# Fitting a helical minibinder to a Parvularcula flagellar protein

A protein surface that mixes nonpolar and charged side chains poses a chemical problem: a binder must cover the nonpolar groups without leaving a charge cut off from both water and a partner. The helical site on this target, a flagellar protein from Parvularcula, was such a surface.

Target sequence: MGLRLRLRPNERIIVNGCVLTNGDRRNTITVSSFGQVLRGKYVLQPEDAKTPIRRLYFTIQMLLISGCDDKMLRHASKLGAFVFTHMEDDDERADLLQAMDMVHLRDFYKALVKLHPLLELGQEAEEATEVPSELEAENQAFHAAVQERMTSKSMERAHG

The starting design was a highly charged, 76-residue minibinder: EEEEEEEEEEEEEEEEEEELLDELVEAFQEVIARIMKIMKKKKMSRKARKKIIRKLTKAFFKKFARLKKARERRRR

This is the structural model for those sequences.
């Protein structure tokens, strides 16, 4: 049995770490074999990654898309440690630690699934928690580099 | 002279912040490894697991607080 996906115009989804961008029309595709699919609310946009935990989620999303980059892995670890120090609930802390274990095992998809429920809770708890300036600069640089690679308007050879 | 001392102090503060973050990351990695080992033990009860995890988490926060205080003392 395949997974049938009805895509909106210009919708982006992630299938097994590959970013797929739909064209200008509504289209239907079928993922005929086993696949790890992220779409809709599970795909975080750069402008939505403003809280520390959302920045962590987005960084792991970048790791999923771009493959394993040691600098990006270390950045995710720094963000994870930072988020962990600002959590107060033990169950949320346990979930974060499990997700970070998955990151270190390079199972980024499972890490994102584990973290996603925390993004809604973190919004209430993290009003103005500022990320250290060094982590902010690293985060912005990684976001810009991956965003450029995700843009269909970029100088990609797949222009066809 | 005073400007040079201020620049040196700012560079030292930046280096200390980077060292604190690096030590925090190492401690975090150790806590993750220990906790995952405990969570994979099938013969341990949920209650016993939770107690050990809380103990390891508390030790991590104590190390973090100690590193923070050491950094603050150097600044002053």
């Amino acid at each position: 049995m395949g997974l049938r996906l009805r895509l909106r115009p210009n919708e982006r989804i992630i299938v097994n770490g590959c970013v797929l961008t739909n064209g200008d029309r509504r289209n239907t595709i079928t993922v005929s074999s086993f696949g790890q699919v992220l779409r809709g609310k599970y795909v975080l946009q750069p402008e939505d990654a403003k809280t520390p935990i959302r920045r962590l989620y987005f960084t792991i999303q970048m790791l999923l898309i771009s493959g394993c980059d040691d600098k990006m892995l270390r950045h995710a670890s720094k963000l994870g440690a930072f988020v962990f120090t600002h959590m107060e609930d033990d169950d949320e802390r346990a979930d974060l630690l499990q997700a970070m274990d998955m990151v270190h095992l390079r199972d980024f998809y499972k890490a994102l699934v584990k973290l996603h429920p925390l993004l809604e809770l973190g919004q209430e708890a993290e009003e103005a928690t500022e990320v250290p300036s060094e982590l902010e600069a690293e985060n912005q640089a990684f976001h810009a580099a991956v965003q450029e690679r995700m843009t269909s308007k970029s100088m990609e050879r797949a222009h066809g | 002279e005073e400007e040079e001392e201020e620049e040196e102090e700012e560079e030292e503060e930046e280096e200390e912040e980077e060292e604190l973050l690096d030590e925090l990351v190492e401690a975090f990695q150790e806590v993750i490894a220990r906790i995952m080992k405990i969570m994979k033990k099938k013969k341990m009860s949920r209650k016993a697991r939770k107690k050990i995890i809380r103990k390891l988490t508390k030790a991590f926060f104590k190390k973090f607080a100690r590193l923070k205080k050491a950094r603050e003392r150097r600044r002053r």

All structures and outcomes described here were computed, and none was tested by experiment. Each mutant was made from the running best, initially the starting design, and compared with it. Residues belong to the binder unless identified as the target's.

## Glu18Met/Leu24Asp/Phe60Met

Introducing Glu18Met/Leu24Asp/Phe60Met was predicted to lower binding. Positions 18 and 24 lay in the first helix and position 60 in the second. Neither the starting design nor this mutant could be placed reliably on the target, so contacts offered no explanation.

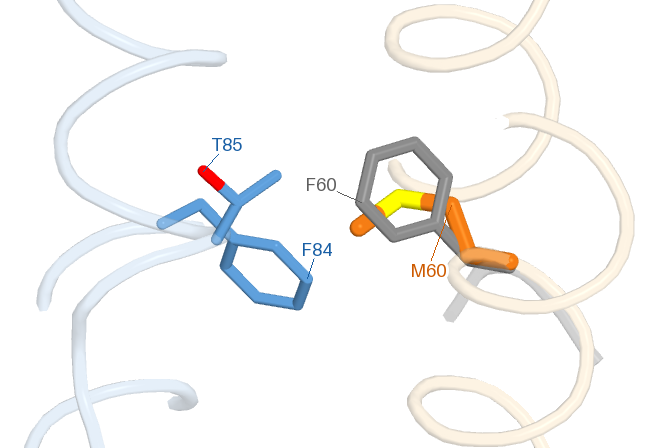
Phe60Met is shown near target Phe84 and Thr85, with the old side chain gray, the new one orange and target residues blue. Each close-up shows one of several predicted models, with close polar atoms joined by dashes; the discussion ignores those that don't recur across predictions.

## Phe28Gln/Gln29Val

Phe28Gln/Gln29Val was expected to weaken binding. In the first helix, an aromatic ring became a polar amide and its polar neighbor became nonpolar. Losing the ring may have removed useful packing surface, but the binder's placement remained uncertain.

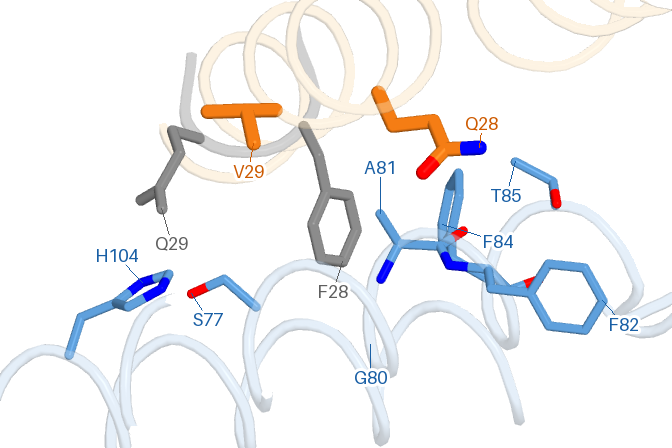
Phe28Gln/Gln29Val is shown with target residues including Ser77, Ala81, Phe84 and His104.

## Phe28Trp/Met36Phe

In this binder, Phe28Trp/Met36Phe reduced predicted binding. Both substitutions added aromatic bulk to the first helix. The extra nonpolar surface did not produce a well-defined complex, and the starting design was kept.

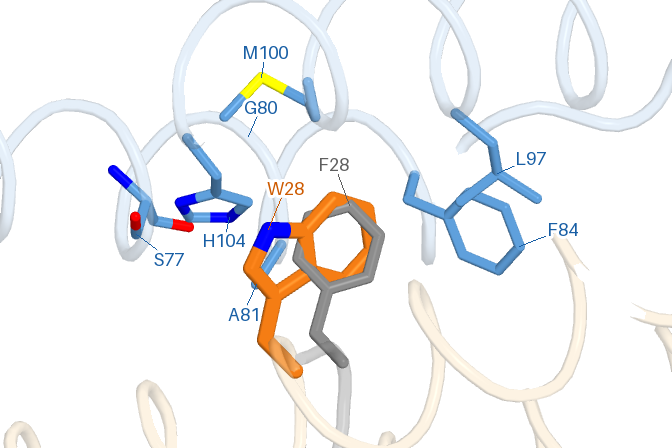
Phe28Trp is shown among target residues including Gly80, Phe84, Leu97 and Met100.

## Asp22Ala/Lys50Arg/Phe60Trp

Per the model, binding after Asp22Ala/Lys50Arg/Phe60Trp moved downward relative to the running best. The first helix lost a negative charge, while the second exchanged one basic residue for another and gained a larger ring. No dependable interface emerged to show which change mattered.

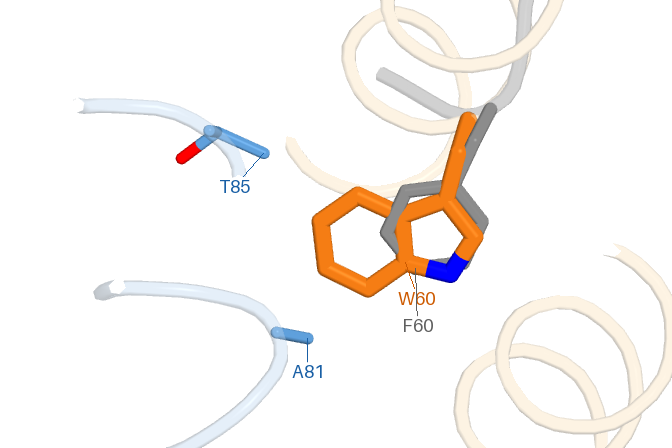
Phe60Trp is shown by target Ala81 and Thr85, with the old binder laid onto the new pose.

## Phe28Trp/Ile32Tyr/Arg54His

The verdict on Phe28Trp/Ile32Tyr/Arg54His was worse predicted binding. Large aromatics now sat a turn apart on the first helix, and the second traded a positive charge for a mostly neutral ring. The complex stayed unresolved, as did the cause.

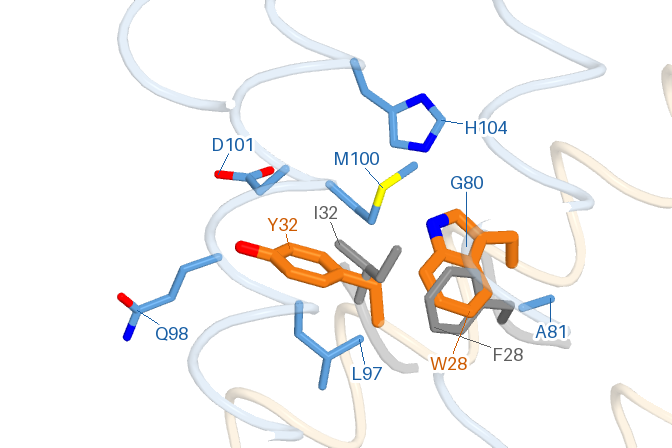
Phe28Trp/Ile32Tyr is shown with target residues including Ala81, Leu97, Met100 and Asp101.

## Val25Ala/Ile53Val

Introducing Val25Ala/Ile53Val was predicted to raise binding, and this mutant became the running best. The binder now took a definite position, with Ala25 of the first helix resting against target Ser77 and Lys78. Val53, in the second helix, made no consistent contact.

Alanine favors helices more than valine does, and its methyl group lets neighboring helices approach closely. That suggested a better fit at position 25, although the substitutions were not tested separately.

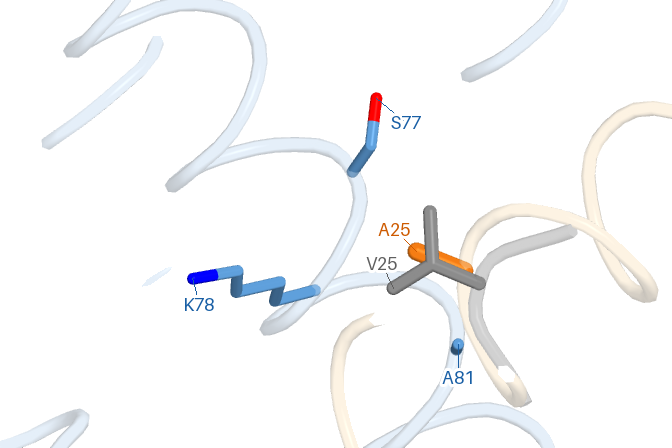
Val25Ala is shown beside target Ser77, Lys78 and Ala81.

## Glu17Asp/Ala25Ile/Arg54Asn

Glu17Asp/Ala25Ile/Arg54Asn was expected to weaken binding greatly, and the defined placement disappeared. Isoleucine may have been too bulky where Ala25 had met target Ser77 and Lys78. Neutral asparagine also could not keep the salt bridge from Arg54 to target Asp90. Glu17 had only grazed target Pro132, Ser133 and Glu134, making it a less obvious cause.

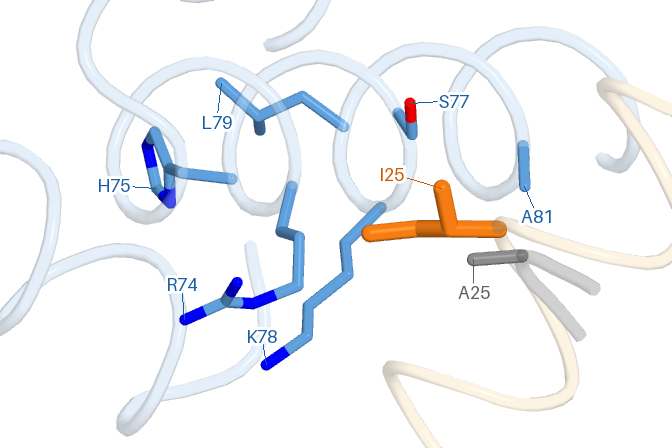
Ala25Ile is shown near target Arg74, Ser77, Lys78 and Ala81, with the mutant laid onto the earlier design's pose.

## Glu17Met/Glu18Ile/Leu24Ser

In this binder, Glu17Met/Glu18Ile/Leu24Ser sharply reduced predicted binding and left no reliable complex. Leu24 had covered target Ala81 and Thr85. Glu18 had made a backbone hydrogen bond with target Glu134, while lying near the like charges of that residue and target Glu138. Any relief from removing the acids at 17 and 18 was apparently outweighed, though the loss could not be assigned to one substitution.

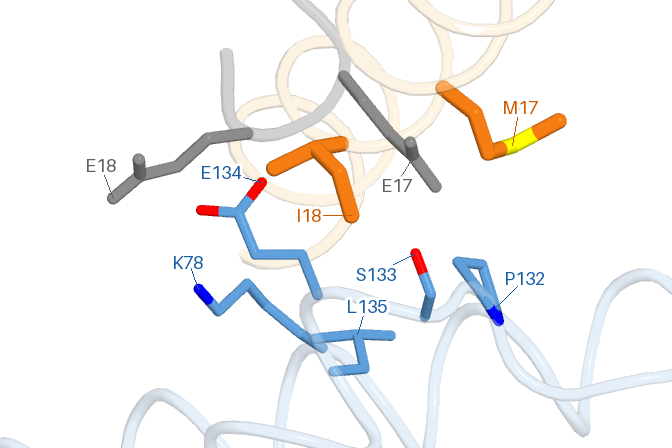
Glu17Met/Glu18Ile is shown with target Lys78 and the target segment from Pro132 to Leu135.

## Ala25Pro/Gln29Phe/Phe61Tyr

Modelled binding after Ala25Pro/Gln29Phe/Phe61Tyr fell far below that of the running best, and the binder no longer settled into a site. Gln29 had lain against target His104, and Phe61 against target Phe84, Thr85 and Arg93. Proline lacks the backbone NH needed for helical hydrogen bonding, so it may have distorted the helix facing target Ser77 and Lys78. Either aromatic substitution could also have contributed.

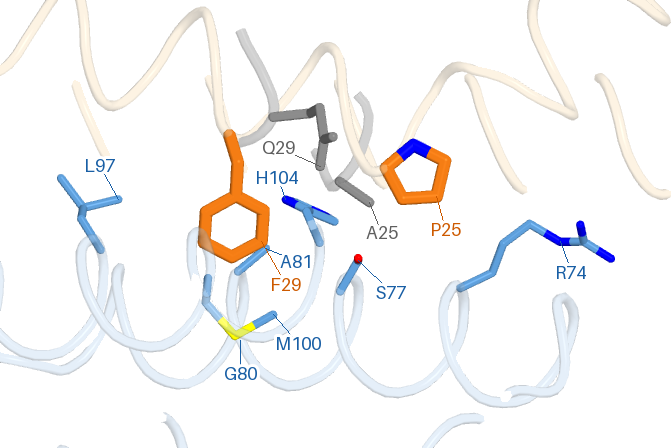
Ala25Pro/Gln29Phe is shown with target residues including Ser77, Ala81, Met100 and His104.

## Gln29Glu/Ile32Val/Lys50Arg

The result for Gln29Glu/Ile32Val/Lys50Arg was much better predicted binding, and all three substitutions were carried forward. Glu29 kept the contact with target His104 and hydrogen-bonded to both it and target Ser77. Val32 still met target Met100 and Asp101 and added target Leu97. Where Lys50 had only brushed target Asp91, Arg50 formed a salt bridge with it and also lay against target Asp90.

Elsewhere, Phe28, Val31 and Met39 gained contacts with target Leu96, Leu97 and Gln98, respectively. Glu18 was no longer close to target Glu138, and Phe61 lost target Arg93. These scattered changes suggested that the whole binder had reseated, with no single substitution demonstrably responsible.

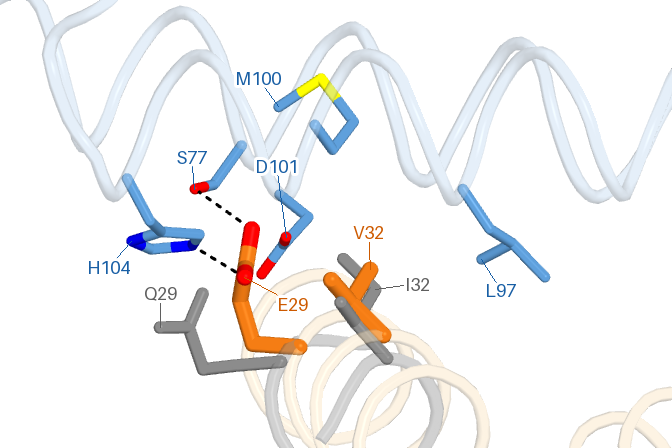
Gln29Glu/Ile32Val is shown with target Ser77, Leu97, Met100, Asp101 and His104.

## Asp22Glu/Leu24Ile/Ile35Thr

Introducing Asp22Glu/Leu24Ile/Ile35Thr was predicted to raise binding, giving a new running best. Glu22 preserved the salt bridge to target Lys78 and also packed against that residue, plausibly because of its extra methylene. Thr35 met target Leu97 as isoleucine had.

The gain came despite some losses. Ile24 only skimmed target Ala81, whereas leucine had covered it and target Thr85. Phe28 also lost target Leu96, and Glu29 its hydrogen bond to target His104.

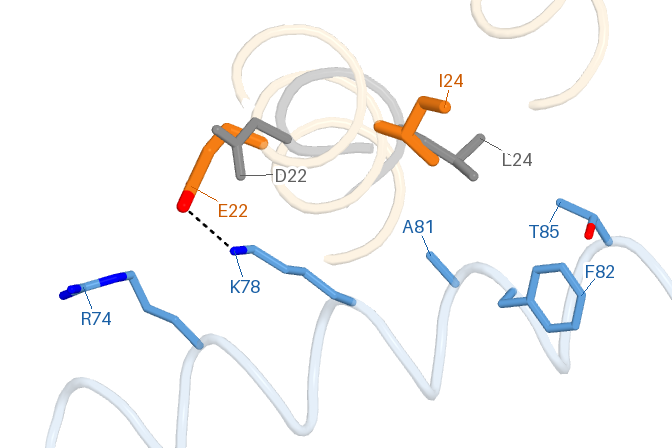
Asp22Glu/Leu24Ile is shown with target Arg74, Lys78, Ala81, Phe82 and Thr85.

## Glu29Ala/Lys40Asp/Phe61Tyr

Glu29Ala/Lys40Asp/Phe61Tyr was expected to weaken binding severely, and the mutant could not be positioned with confidence. Alanine could not reproduce the hydrogen bond from Glu29 to target Ser77. Lys40 had lightly touched target Asp101, so an aspartate there may have introduced repulsion. Tyrosine added a hydroxyl to the ring that had rested on target Thr85, with unknown effect.

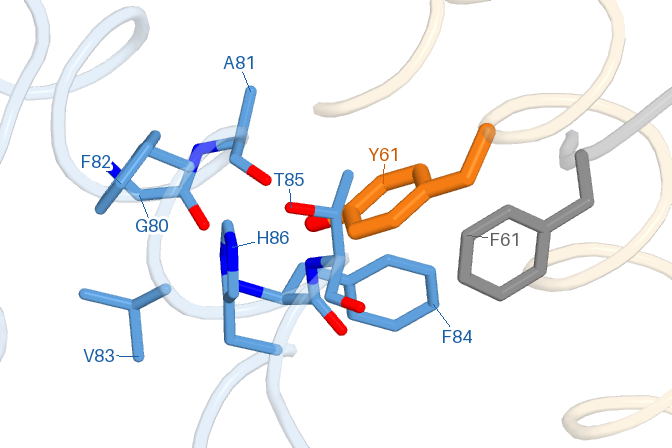
Phe61Tyr is shown along target Gly80 to His86, with the mutant laid onto the earlier design's pose.

## Glu26Asp/Phe61Met

In this binder, Glu26Asp/Phe61Met did not appreciably alter predicted binding and was not adopted. Glu26 had lacked a steady partner, whereas Asp26 formed a salt bridge with target Arg74. Glu22, Ala25 and Glu29 also engaged that arginine, but Ala25 left target Ser77 and Lys78, so gains and losses may have cancelled. Met61 retained the contact with target Thr85, suggesting that a ring was dispensable there.

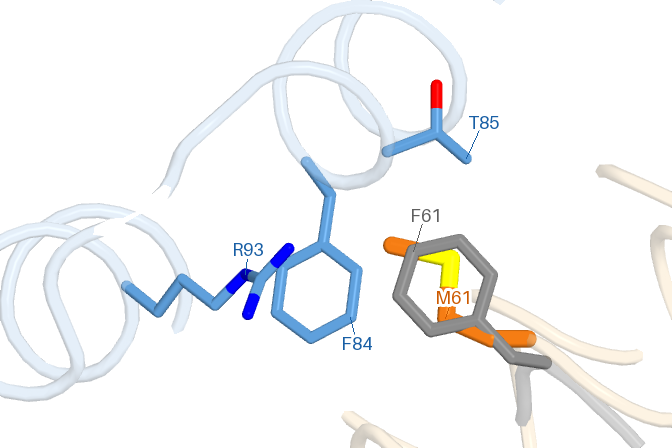
Phe61Met is shown beside target Phe84, Thr85 and Arg93.

## Glu12Leu/Glu18Ile

Per the model, binding after Glu12Leu/Glu18Ile moved neither up nor down to any clear extent, and the running best stood. Position 12 had no lasting contact in either form. Ile18 packed against target Glu134, where Glu18 by now had no steady partner, without evident benefit. This tolerance made Glu18Ile a less likely cause of the earlier loss with Glu17Met/Glu18Ile/Leu24Ser.

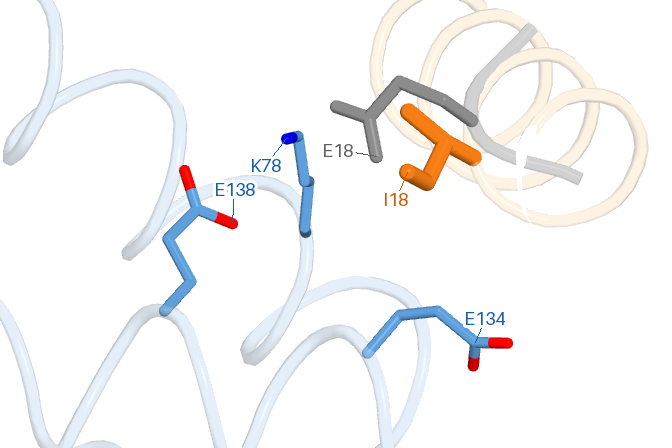
Glu18Ile is shown with target Lys78, Glu134 and Glu138.

## Glu22Arg/Ala25Val/Phe61Tyr

The Glu22Arg/Ala25Val/Phe61Tyr mutant came out with worse predicted binding. Charge reversal at 22 removed both the salt bridge and the packing with target Lys78, a plausible cause. Val25 still met target Ser77 and Lys78, but Glu29 lost its packing against target Ser77 and His104. New hydrogen bonds, from Glu29 to that histidine and from Tyr61 to the backbone of target Thr85, did not compensate.

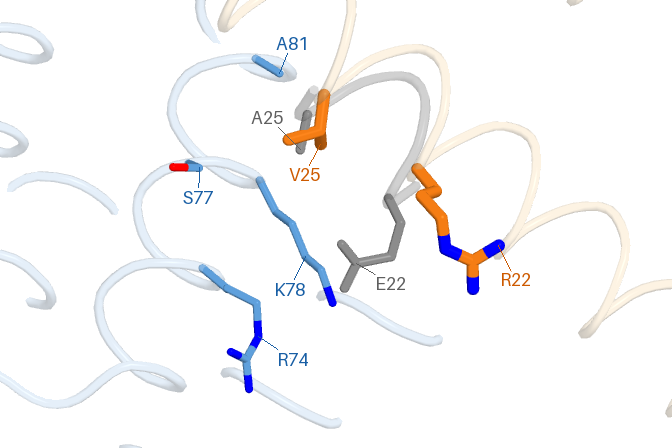
Glu22Arg/Ala25Val is shown with target Arg74, Ser77, Lys78 and Ala81.

## Phe28Leu/Glu29Ala/Lys40His

Introducing Phe28Leu/Glu29Ala/Lys40His was predicted to lower binding greatly. Phe28 had spanned target Gly80, Ala81, Phe84, Leu97 and Met100, but leucine no longer reached target Leu97 or Met100. Ala29 lost the hydrogen bond and packing with target Ser77 and only grazed target His104.

His40 stayed as marginal to target Asp101 as lysine had been, and Glu17 lost its packing with target Glu134. Shortening neighboring side chains at the center of the interface seemed the likeliest explanation.

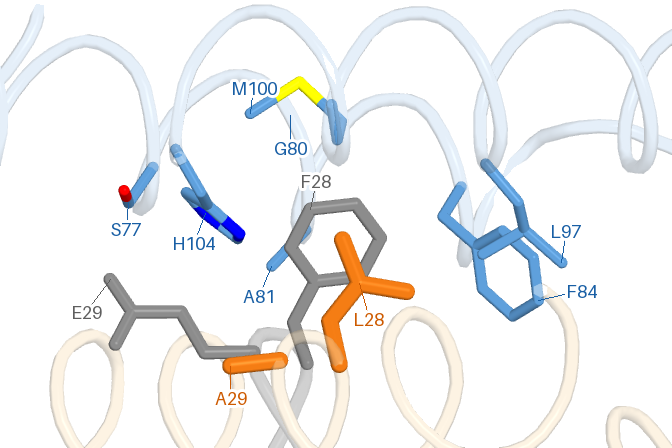
Phe28Leu/Glu29Ala is shown with target residues including Ser77, Phe84, Leu97, Met100 and His104.

## Arg46Met/Phe61Trp

Arg46Met/Phe61Trp was expected to weaken binding. Despite its size, Trp61 made only glancing contact with target Thr85, on which phenylalanine had packed. Position 46 stayed at the fringe of target Asp91 but lost its complementary charge, and Val53 lost target Asp90. A poorer ring fit or weaker electrostatic attraction could have shifted the second helix.

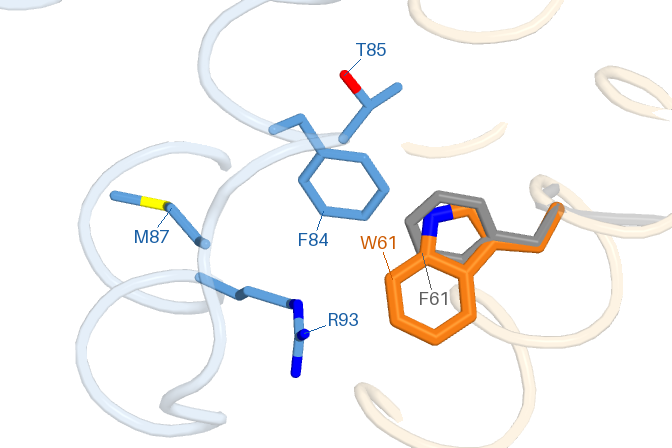
Phe61Trp is shown beside target Phe84, Thr85, Met87 and Arg93.

## Ala25His/Val53Gly

In this binder, Ala25His/Val53Gly drastically reduced predicted binding and left the placement uncertain. Histidine probably crowded the spot where Ala25 had met target Ser77 and Lys78. Val53 had by this stage come to rest on target Asp90, Ala94 and Leu97, and glycine would both remove that packing and destabilize the helix. Either change might have sufficed.

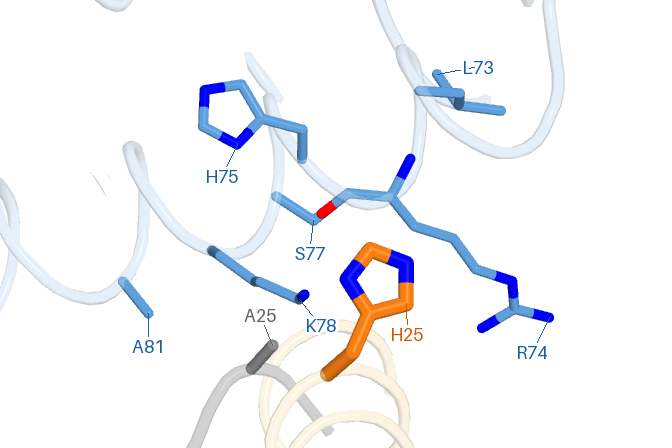
Ala25His is shown with target residues including Arg74, Ser77, Lys78 and Ala81.

## Ile24Gly/Glu29Leu/Met39Phe

Modelled binding after Ile24Gly/Glu29Leu/Met39Phe stayed about level with the running best, which was retained. Gly24, like isoleucine, scarcely met target Ala81. Phe39 only brushed target Ala94 and Gln98, where methionine had packed on the latter, while Phe28 regained target Leu96.

Leu29 lay against target Ser77 without the hydrogen bond or the contact with target His104. Set beside the alanine mutants, this suggested that filling the space at 29 might matter as much as polarity.

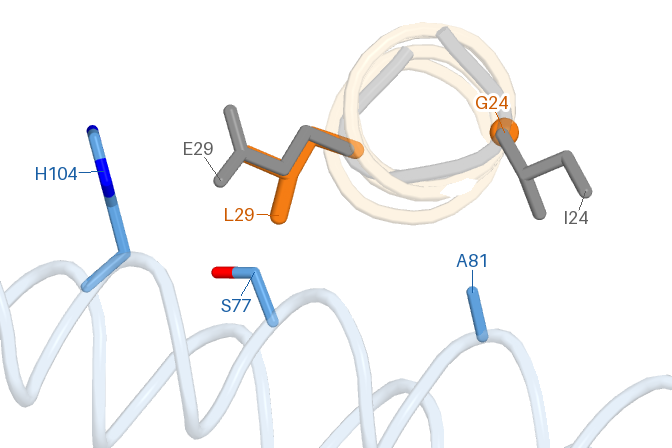
Ile24Gly/Glu29Leu is shown with target Ser77, Ala81 and His104.

## The resulting design

The best design overall carried Asp22Glu/Leu24Ile/Val25Ala/Gln29Glu/Ile32Val/Ile35Thr/Lys50Arg/Ile53Val. It had a confidently modelled interface and was predicted to bind far better than the starting design.

Final sequence: EEEEEEEEEEEEEEEEEEELLEEIAEAFEEVVARTMKIMKKKKMSRKARRKIVRKLTKAFFKKFARLKKARERRRR

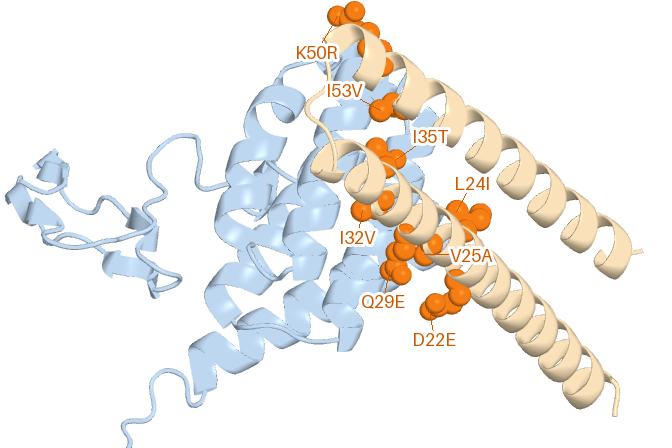
The whole final complex is shown with the target pale blue, the binder pale orange and the side chains that differ from the start as orange spheres.

## What this target wanted from a binder

The predictions favored a closely fitted, largely nonpolar center. Phe28 reached from target Gly80, Ala81 and Phe84 across to target Leu97 and Met100, and every mutant that replaced it fared worse. Val31, Val32, Thr35, Met36 and Val53 gathered around target Leu97. Position 25 appeared to need a small helix-forming residue such as alanine, and position 29 enough length to reach target Ser77, as glutamate or leucine did. Thr57, Phe60 and Phe61 covered the region around target Phe84 and Thr85.

Around that center, the predictions favored complementary charges: Glu22 for target Lys78, Arg50 for target Asp91 and Arg54 for target Asp90. Positions 12, 18, 24, 26 and 39 each tolerated at least one replacement, and position 61 accepted methionine.

The disfavored designs included those with bulk or proline at 25, alanine at 29, glycine at 53, tyrosine or tryptophan at 61, or a lost salt bridge at 22 or 54. Because substitutions always came in groups, these preferences remained inferences about individual positions. Added bulk or a new hydrogen bond did not reliably improve predicted binding, particularly when existing packing was lost in exchange.